# Side-chain replacements in a nanobody against a CENP-V/GFA domain protein

The target is a CENP-V/GFA domain-containing protein from Rhodobacterales.

Target sequence: MNIQCHCGQVSVSLPEPPRKLNRCSCSICRRNGALWSYYPANRFIVSGTTDTYIWGDRMIVFHRCQICGVLTHWSHNSDASGDIGINMQNADPNALANIFEYDGHARIE

Starting nanobody: EVKLVESGGGLVQPGGSLRLSCAASGSFFGLFDMGWYRQTPGKQRDLVADIFRKGQTLYGDSVKGRFTISRDNTKNTVYLQMNSLKPEDTAVYYCYGMGLYALSYWGQGTQVTVSS

In silico complex, binder last:
Amino acid sequence: MNIQCHCGQVSVSLPEPPRKLNRCSCSICRRNGALWSYYPANRFIVSGTTDTYIWGDRMIVFHRCQICGVLTHWSHNSDASGDIGINMQNADPNALANIFEYDGHARIE
Amino acid sequence: EVKLVESGGGLVQPGGSLRLSCAASGSFFGLFDMGWYRQTPGKQRDLVADIFRKGQTLYGDSVKGRFTISRDNTKNTVYLQMNSLKPEDTAVYYCYGMGLYALSYWGQGTQVTVSS
Repeated sequence: MNIQCHCGQVSVSLPEPPRKLNRCSCSICRRNGALWSYYPANRFIVSGTTDTYIWGDRMIVFHRCQICGVLTHWSHNSDASGDIGINMQNADPNALANIFEYDGHARIE
Repeated sequence: EVKLVESGGGLVQPGGSLRLSCAASGSFFGLFDMGWYRQTPGKQRDLVADIFRKGQTLYGDSVKGRFTISRDNTKNTVYLQMNSLKPEDTAVYYCYGMGLYALSYWGQGTQVTVSS
């Protein structure tokens, strides 16, 4: 499955479609309307040039197309072994129809 | 480090029931999305059920209506109640957890066999 930013300069190649989508309600995700799917870092390919944004505890690097500004994915700001977040808002809406959505934002106070 | 330990697997007759448990060692269980996946030989792991940190649940199509996932955050434990078991439910069942920054953890698996 391949997805791309609005102008086409950044593309993401995924091994399979997602089964669930995290519509995260955190501060930056809400502002972007982000819709995350998660894949191991070695199971997808990103091509094209992005700008980055790091905030908060600086564990996550947010990527956006340097041309059209669309948020494409996030990566770890370290050599962590966790999954990478892919912004599925860049996919064809028909490809996302009937996929389960959840809110993965749980800042337990 | 988070460790996940499954229990409750075994041999059961068709139409029977089993309850799987997954105990999480470590901290911050309330921040985890938890789930059960299963695998038969020669096939990829398939979703059985998820229970998200806010309590939402998602089931695989083949188990919907027969299996129920639940969690007890005071015991750091996730349960899978499996009813009306069929031979096609025979698999190794893996507990799965995803914590902060999409860091994921897998248990070692427990065998469930549904046979006469």

However plausible, the structures and binding effects described here are computed, not measured.

## The CDR2 face and the CDR3 tip

The first mutant is Thr57→Leu/Leu58→Glu/Met98→Leu (numbering is sequential along each chain). In the starting nanobody, which serves as the parent, Thr57 grazes target Phe100, Leu58 rests on target Lys20 and Phe100, and Met98 lies against target Tyr38 and Asp83. Computed binding goes down sharply, and the model finds no reliable placement for the mutant. A charge beside the target's Phe100 ring may be costly, though any of the three replacements could contribute.

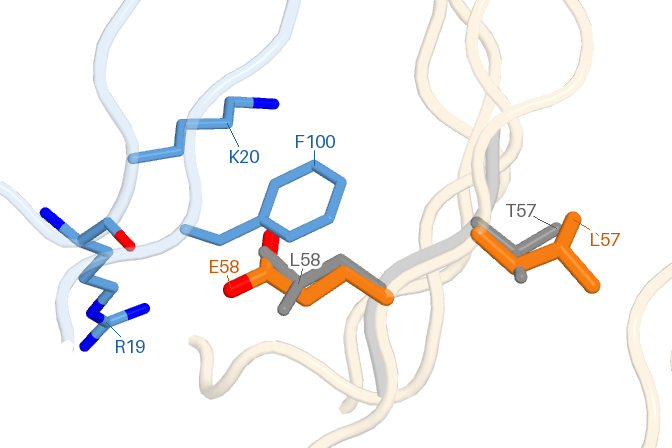
Leu58→Glu and Thr57→Leu near target Arg19, Lys20 and Phe100, with old side chains gray, new ones orange and target residues blue. These views use one predicted model apiece and draw its polar contacts as dashes; the text counts only contacts that most of the models share.

Asp50→Leu/Lys54→Arg/Ala102→Leu alters two salt bridges, from Asp50 to target Lys20 and from Lys54 to target Asp103. Ala102 nestles against target Tyr38, Trp74 and Asp83, sharing a backbone hydrogen bond with the last. The mutant ranks far lower, with no dependable pose. Leucine cannot form a salt bridge at 50 and may be too bulky at 102.

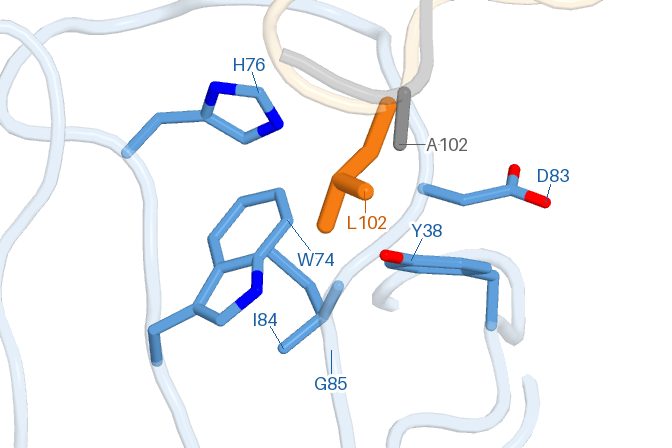
Ala102→Leu laid onto the parent's pose, near target Tyr38, Trp74 and Asp83.

In Leu31→Ser/Asp33→Ile/Arg53→Ser/Tyr101→Asn, the first two original residues only brush target Ala106 and Tyr102, respectively. Arg53 hydrogen-bonds to the backbone of target Gly104, while Tyr101 hydrogen-bonds to target Asp57 and covers target Met59 and Ile60. By the model, binding is much less likely. No clear complex emerges, but losing the well-connected tyrosine is a plausible contributor.

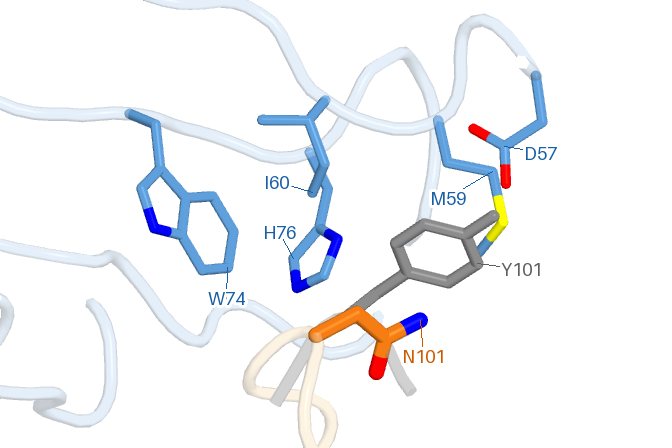
Tyr101→Asn beside target Asp57, Met59 and Ile60.

Asp33→Lys/Lys54→Tyr/Gln56→Phe/Tyr101→Lys revisits three of these positions and adds Gln56, which leans on target Phe100 and Tyr102. Computed binding drops steeply, leaving the pose uncertain. Tyrosine cannot keep the salt bridge to target Asp103, and the new Lys33 may repel target Lys20.

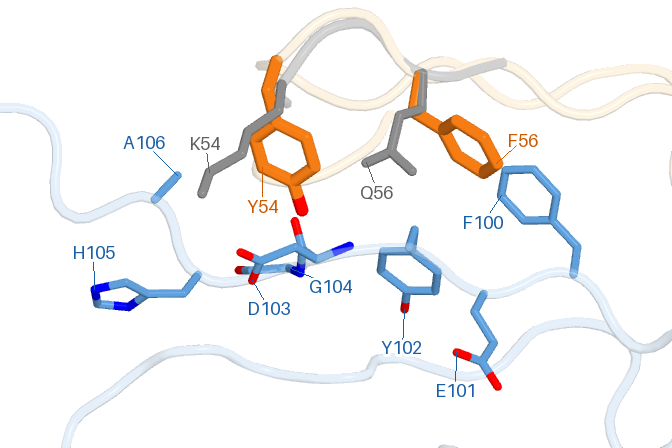
Lys54→Tyr and Gln56→Phe laid onto the parent's pose, near target Phe100, Tyr102 and Asp103.

Phe52→Trp/Arg53→Gln/Lys54→Val stays within CDR2. Phe52 sits among target Lys20, Phe100 and Tyr102, and the next two residues engage target Gly104 and Asp103. The mutant ranks far below the parent and cannot be placed with confidence. A larger ring might fit poorly, and the positive charges near target Asp103 are gone.

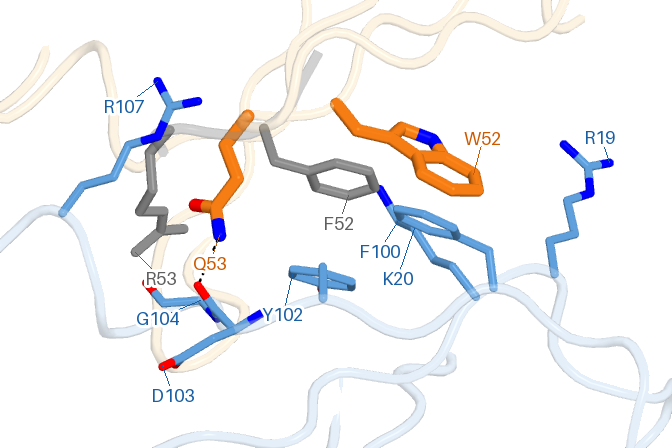
Phe52→Trp and Arg53→Gln with target Lys20, Phe100, Tyr102 and Gly104.

Asp50→Tyr/Tyr101→Phe/Ala102→Arg/Leu103→Gln changes the acidic partner of target Lys20 along with the CDR3 tip, where Leu103 skims target His76, Ala80 and Gly82. The model rates it far less likely to bind and offers no convincing pose. Phenylalanine lacks a hydroxyl for target Asp57, arginine may crowd target Tyr38 and Trp74, and the missing salt bridge could add to the cost.

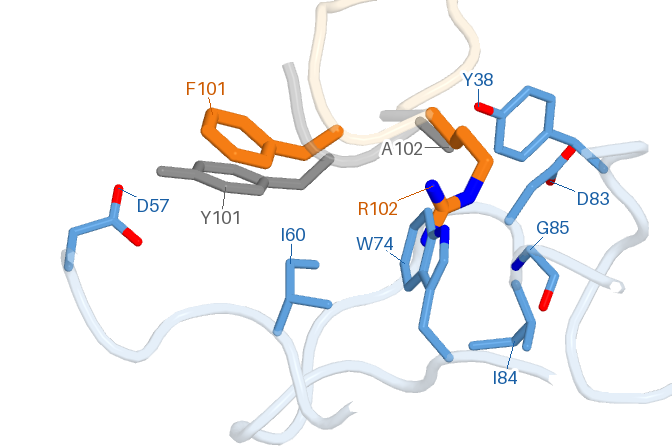
Ala102→Arg and Tyr101→Phe laid onto the parent's pose, near target Tyr38, Asp57, Trp74 and Asp83.

## CDR1 and the neighbouring loops

Leu31→Trp/Tyr101→Glu/Leu103→Ser replaces two lightly engaged leucines and the tyrosine that meets target Asp57. Computed binding goes far down, and the binding mode is unresolved. In the parent's pose, glutamate would sit near that aspartate, so repulsion is a reasonable guess.

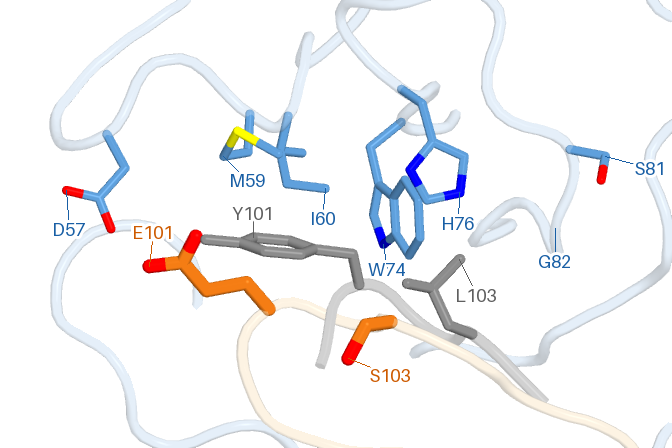
Tyr101→Glu and Leu103→Ser near target Asp57, Met59, Ile60 and His76.

Asp33→Leu/Phe52→Trp/Leu103→Ile involves glancing contacts at 33 and 103, plus the ring that lies on target Lys20, Phe100 and Tyr102. It ranks much lower, without a trustworthy pose. Trp52 has now appeared in two poor mutants, which suggests limited room but does not prove it.

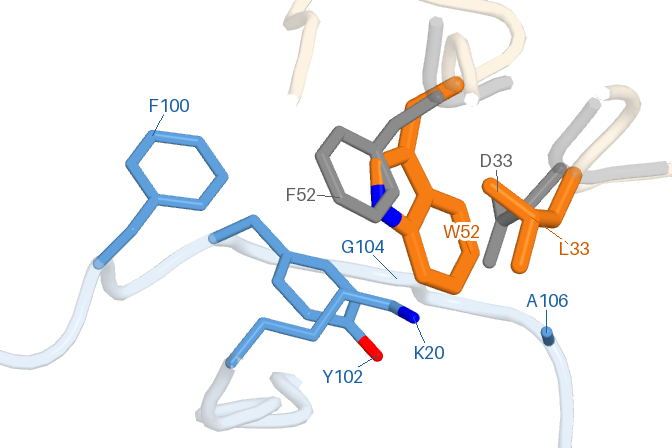
Phe52→Trp and Asp33→Leu beside target Lys20, Phe100 and Tyr102.

Next comes Gly30→Ile/Leu58→Val/Met98→Tyr/Leu103→Gln. Gly30 just reaches target Ile108 and Leu103 is similarly peripheral, whereas Leu58 presses on target Lys20 and Phe100, and Met98 on target Tyr38 and Asp83. Binding is far less likely by the model, which settles on no arrangement. Valine may be too short at 58, or tyrosine too large at 98.

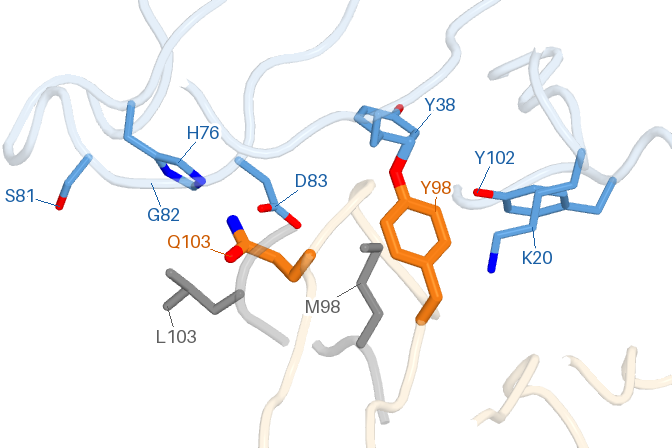
Met98→Tyr and Leu103→Gln with target Tyr38, His76 and Asp83.

Gly30→Ser/Leu31→Ile/Arg53→Thr/Tyr101→Asp changes two marginal CDR1 residues and the hydrogen-bond partners of target Gly104 and Asp57. Computed binding falls heavily, and no contacts can be assigned with confidence. Like glutamate, aspartate at 101 probably suits neither the target's acidic Asp57 nor its nonpolar Met59 and Ile60.

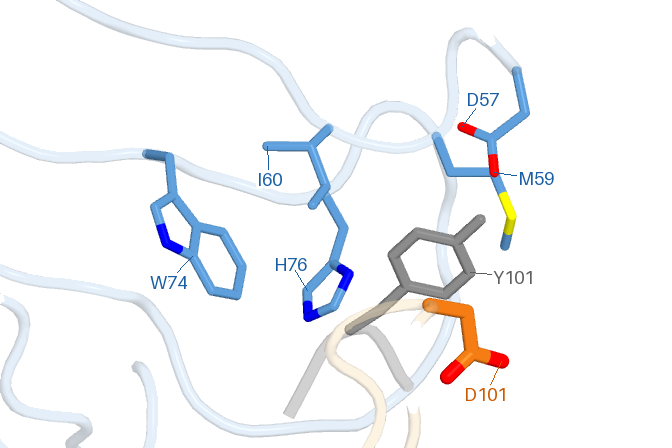
Tyr101→Asp near target Asp57, Met59 and Ile60.

## CDR3 and the surface around target Asp83

Arg53→Phe/Lys54→Arg/Tyr101→Ala/Ala102→Ile alters the CDR2 pair facing target Gly104 and Asp103, and the CDR3 pair spanning target Asp57 and Asp83. The mutant ranks lower. Phe53 lies against target Gly104 and His105, Arg54 keeps the salt bridge, and binder Tyr37 gains a hydrogen bond to target Lys20. However, Ala101 retains only target Met59, and Ile102 touches target Tyr38 and Trp74 without the backbone bond to Asp83. The CDR3 losses seem to outweigh the gains.

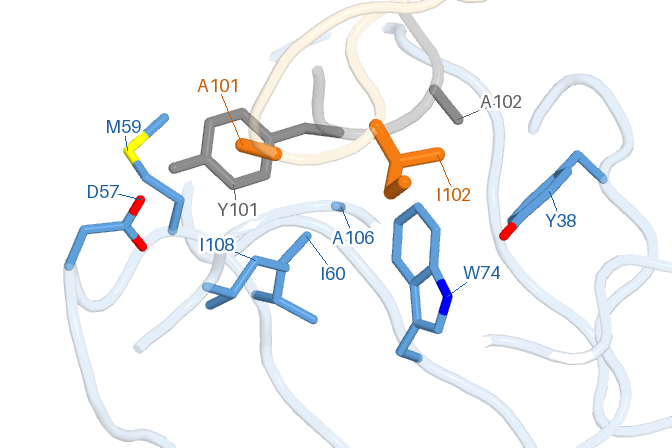
Tyr101→Ala and Ala102→Ile with target Tyr38, Asp57, Met59 and Trp74.

Lys54→Ser/Tyr101→Asn/Leu103→Ile/Ser104→Ala replaces the partners of target Asp103 and Asp57, the peripheral Leu103, and Ser104, which grazes target Asp83. Computed binding goes down. Ser54 makes no lasting contact, and binder Ala102 no longer rests on target Asp83. Asn101 touches target Met59 and makes a backbone hydrogen bond to target His76, but loses Asp57 and Ile60. The shorter side chains at 54 and 101 probably cannot reach their former partners.

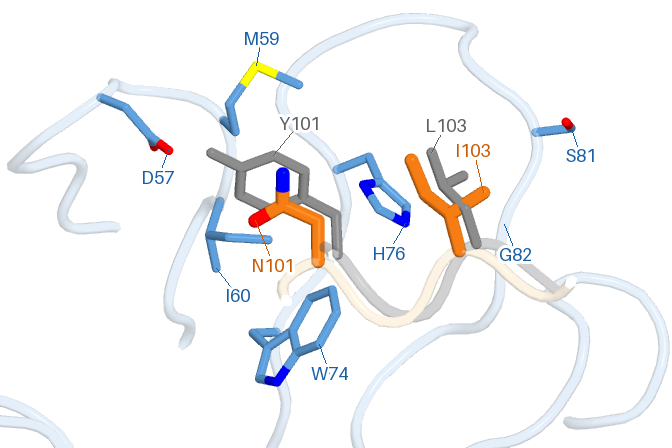
Tyr101→Asn and Leu103→Ile near target Asp57, Met59, His76 and Ser81.

Asp33→Glu/Thr57→Val/Met98→Lys/Leu103→Arg changes three residues with only faint contacts, together with the methionine against target Tyr38 and Asp83. Computed binding goes up, and this mutant becomes the parent.

Glu33 forms a salt bridge with target Lys20, presumably because its extra methylene brings the charge within reach. Lys98 still lies along target Tyr38 and adds a salt bridge to target Asp83: lysine offers a flexible chain much like methionine's, with a positive tip. Arg103 hydrogen-bonds to target Ser81, while Val57 remains marginal. Elsewhere, binder Phe32 settles onto target Tyr102, Gly104 and Ala106 as binder Arg53 lets go of Gly104. The new charge pairs are a likely explanation, although no replacement is tested alone.

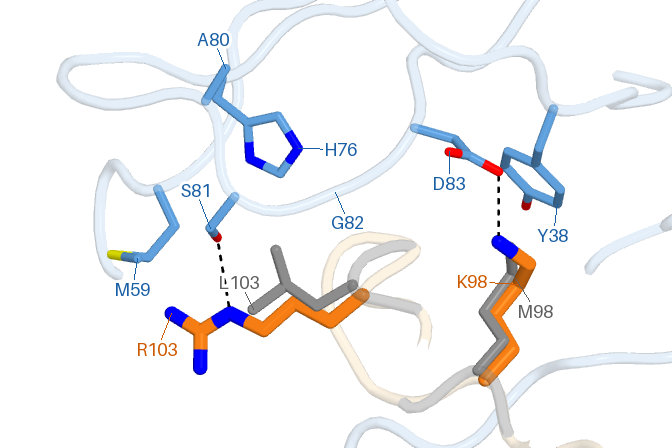
Leu103→Arg and Met98→Lys with target Tyr38, Ser81 and Asp83.

Phe29→Ser/Arg53→Ser/Ser104→Gln is built on this new parent, in which Phe29 has no steady contact, Arg53 rests on target Ala106, and Ser104 scarcely meets target Asp83. It ranks higher and takes over as the parent.

Gln104 lies against target Asp83 and hydrogen-bonds to it, probably helped by its greater length. Ser29 stays uninvolved, and Ser53 only brushes target Asp103. Binder Phe32 adds contact with target His105. Binder Tyr101 trades a backbone hydrogen bond to target His76 for one to target Ala106, and also reaches target Arg107. Ser53 appeared earlier in a much poorer mutant, a reminder that a combination's result need not apply to each of its parts.

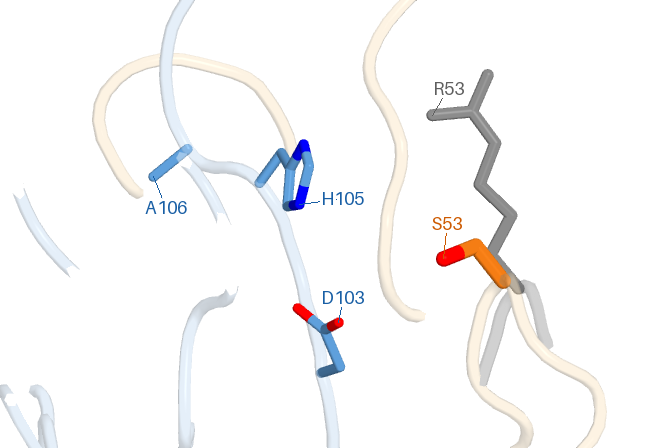
Arg53→Ser beside target Asp103, His105 and Ala106.

## CDR1 and CDR3 along the target's C-terminal loop

Phe32→Ala/Leu58→Lys/Gly99→Ser/Tyr101→Ser replaces two rings on this loop: Phe32 on target Tyr102 and Gly104 through Ala106, and Tyr101 on target Ala106 and Arg107. Leu58 contacts target Lys20 and Phe100, and Gly99 skims target Ala106. The model finds the mutant much less likely to bind and gives no firm pose. Small side chains probably leave the loop unsupported, while Lys58 may repel target Lys20.

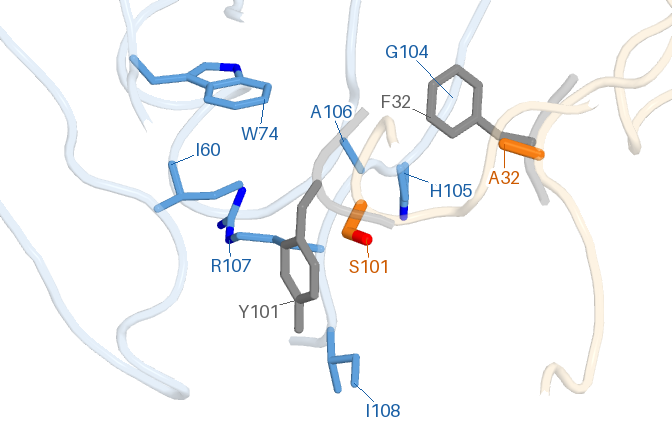
Tyr101→Ser and Phe32→Ala laid onto the parent's pose, near target Ile60, His105, Ala106 and Arg107.

Phe32→Thr/Tyr101→His/Ala102→Asn/Gln104→Asn changes the same rings and two hydrogen-bond partners of target Asp83. It ranks lower than the parent, and the pose shifts. His101 still bonds to target Asp57 and Asn104 to target Asp83, while Thr32 touches target Gly104 and Arg107. But the backbone bonds from binder positions 101 and 102 disappear, as does the salt bridge from Lys54 to target Asp103. New hydrogen bonds from binder Leu31, Gln44 and Ser53 apparently do not compensate.

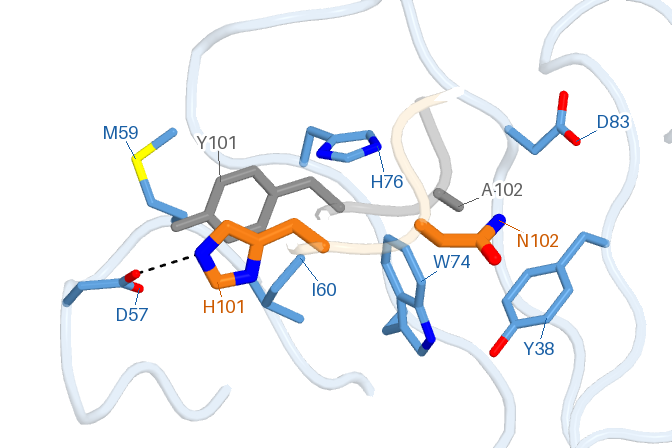
Tyr101→His and Ala102→Asn with target Tyr38, Asp57, Trp74 and Asp83.

Lys98→Leu/Leu100→His/Arg103→Leu/Gln104→His lies wholly in CDR3. In the parent, Lys98 and Gln104 engage target Asp83, Leu100 rests on target Arg107 and Ile108, and Arg103 now only grazes target Met59, Ala80 and Gly82. Computed binding goes down sharply. His104 preserves the hydrogen bond and Leu103 stays peripheral, but Leu98 loses the salt bridge and His100 loses target Ile108. Binder Phe32, Gln56 and Tyr101 also give up contacts. The missing charge pair and a looser hold on the loop plausibly share the blame.

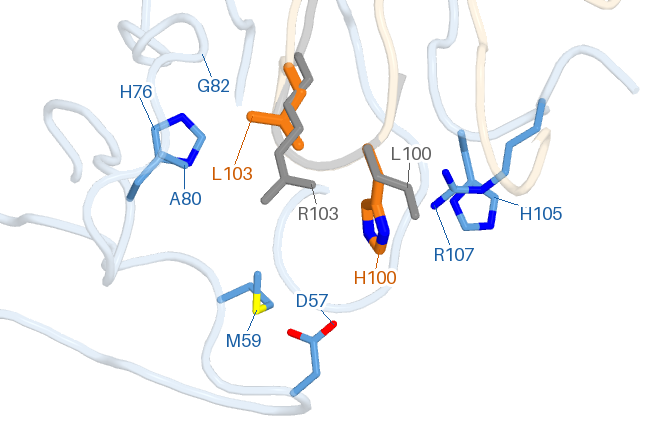
Leu100→His and Arg103→Leu near target His76, Ala80, Gly82 and Arg107.

## The interface as a whole

The best design carries Phe29→Ser/Asp33→Glu/Arg53→Ser/Thr57→Val/Met98→Lys/Leu103→Arg/Ser104→Gln. It ranks far higher than the starting nanobody, and its interface is predicted with moderate confidence.

Final sequence: EVKLVESGGGLVQPGGSLRLSCAASGSFSGLFEMGWYRQTPGKQRDLVADIFSKGQVLYGDSVKGRFTISRDNTKNTVYLQMNSLKPEDTAVYYCYGKGLYARQYWGQGTQVTVSS

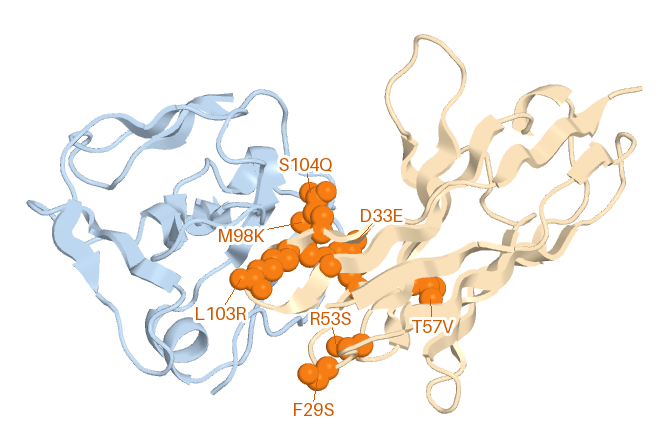
The whole final complex, with the target pale blue, the binder pale orange and side chains that differ from the start as orange spheres.

The predictions favor a binder that matches this target's charges. That means acids at 33 and 50 for target Lys20 and at framework position 46 for target Arg19, with positive side chains at 54 for target Asp103 and at 98 for target Asp83. Glutamine at 104 gives that same aspartate a hydrogen-bond partner.

They also favor keeping binder Phe32, Phe52, Gln56, Leu58 and Leu100 against the target's C-terminal loop. At the CDR3 tip, tyrosine at 101 links that loop to target Asp57, Met59 and Ile60, while a small alanine at 102 appears to let the backbone approach target Asp83. Binder positions 29, 53, 57 and 103 look more tolerant.

The changes to avoid, by the model, are removing the ring at 32, replacing Tyr101, enlarging Phe52 or Ala102, putting a charge at 58, and giving up the salt bridges. Each caution is inferred from mutants carrying several replacements at once.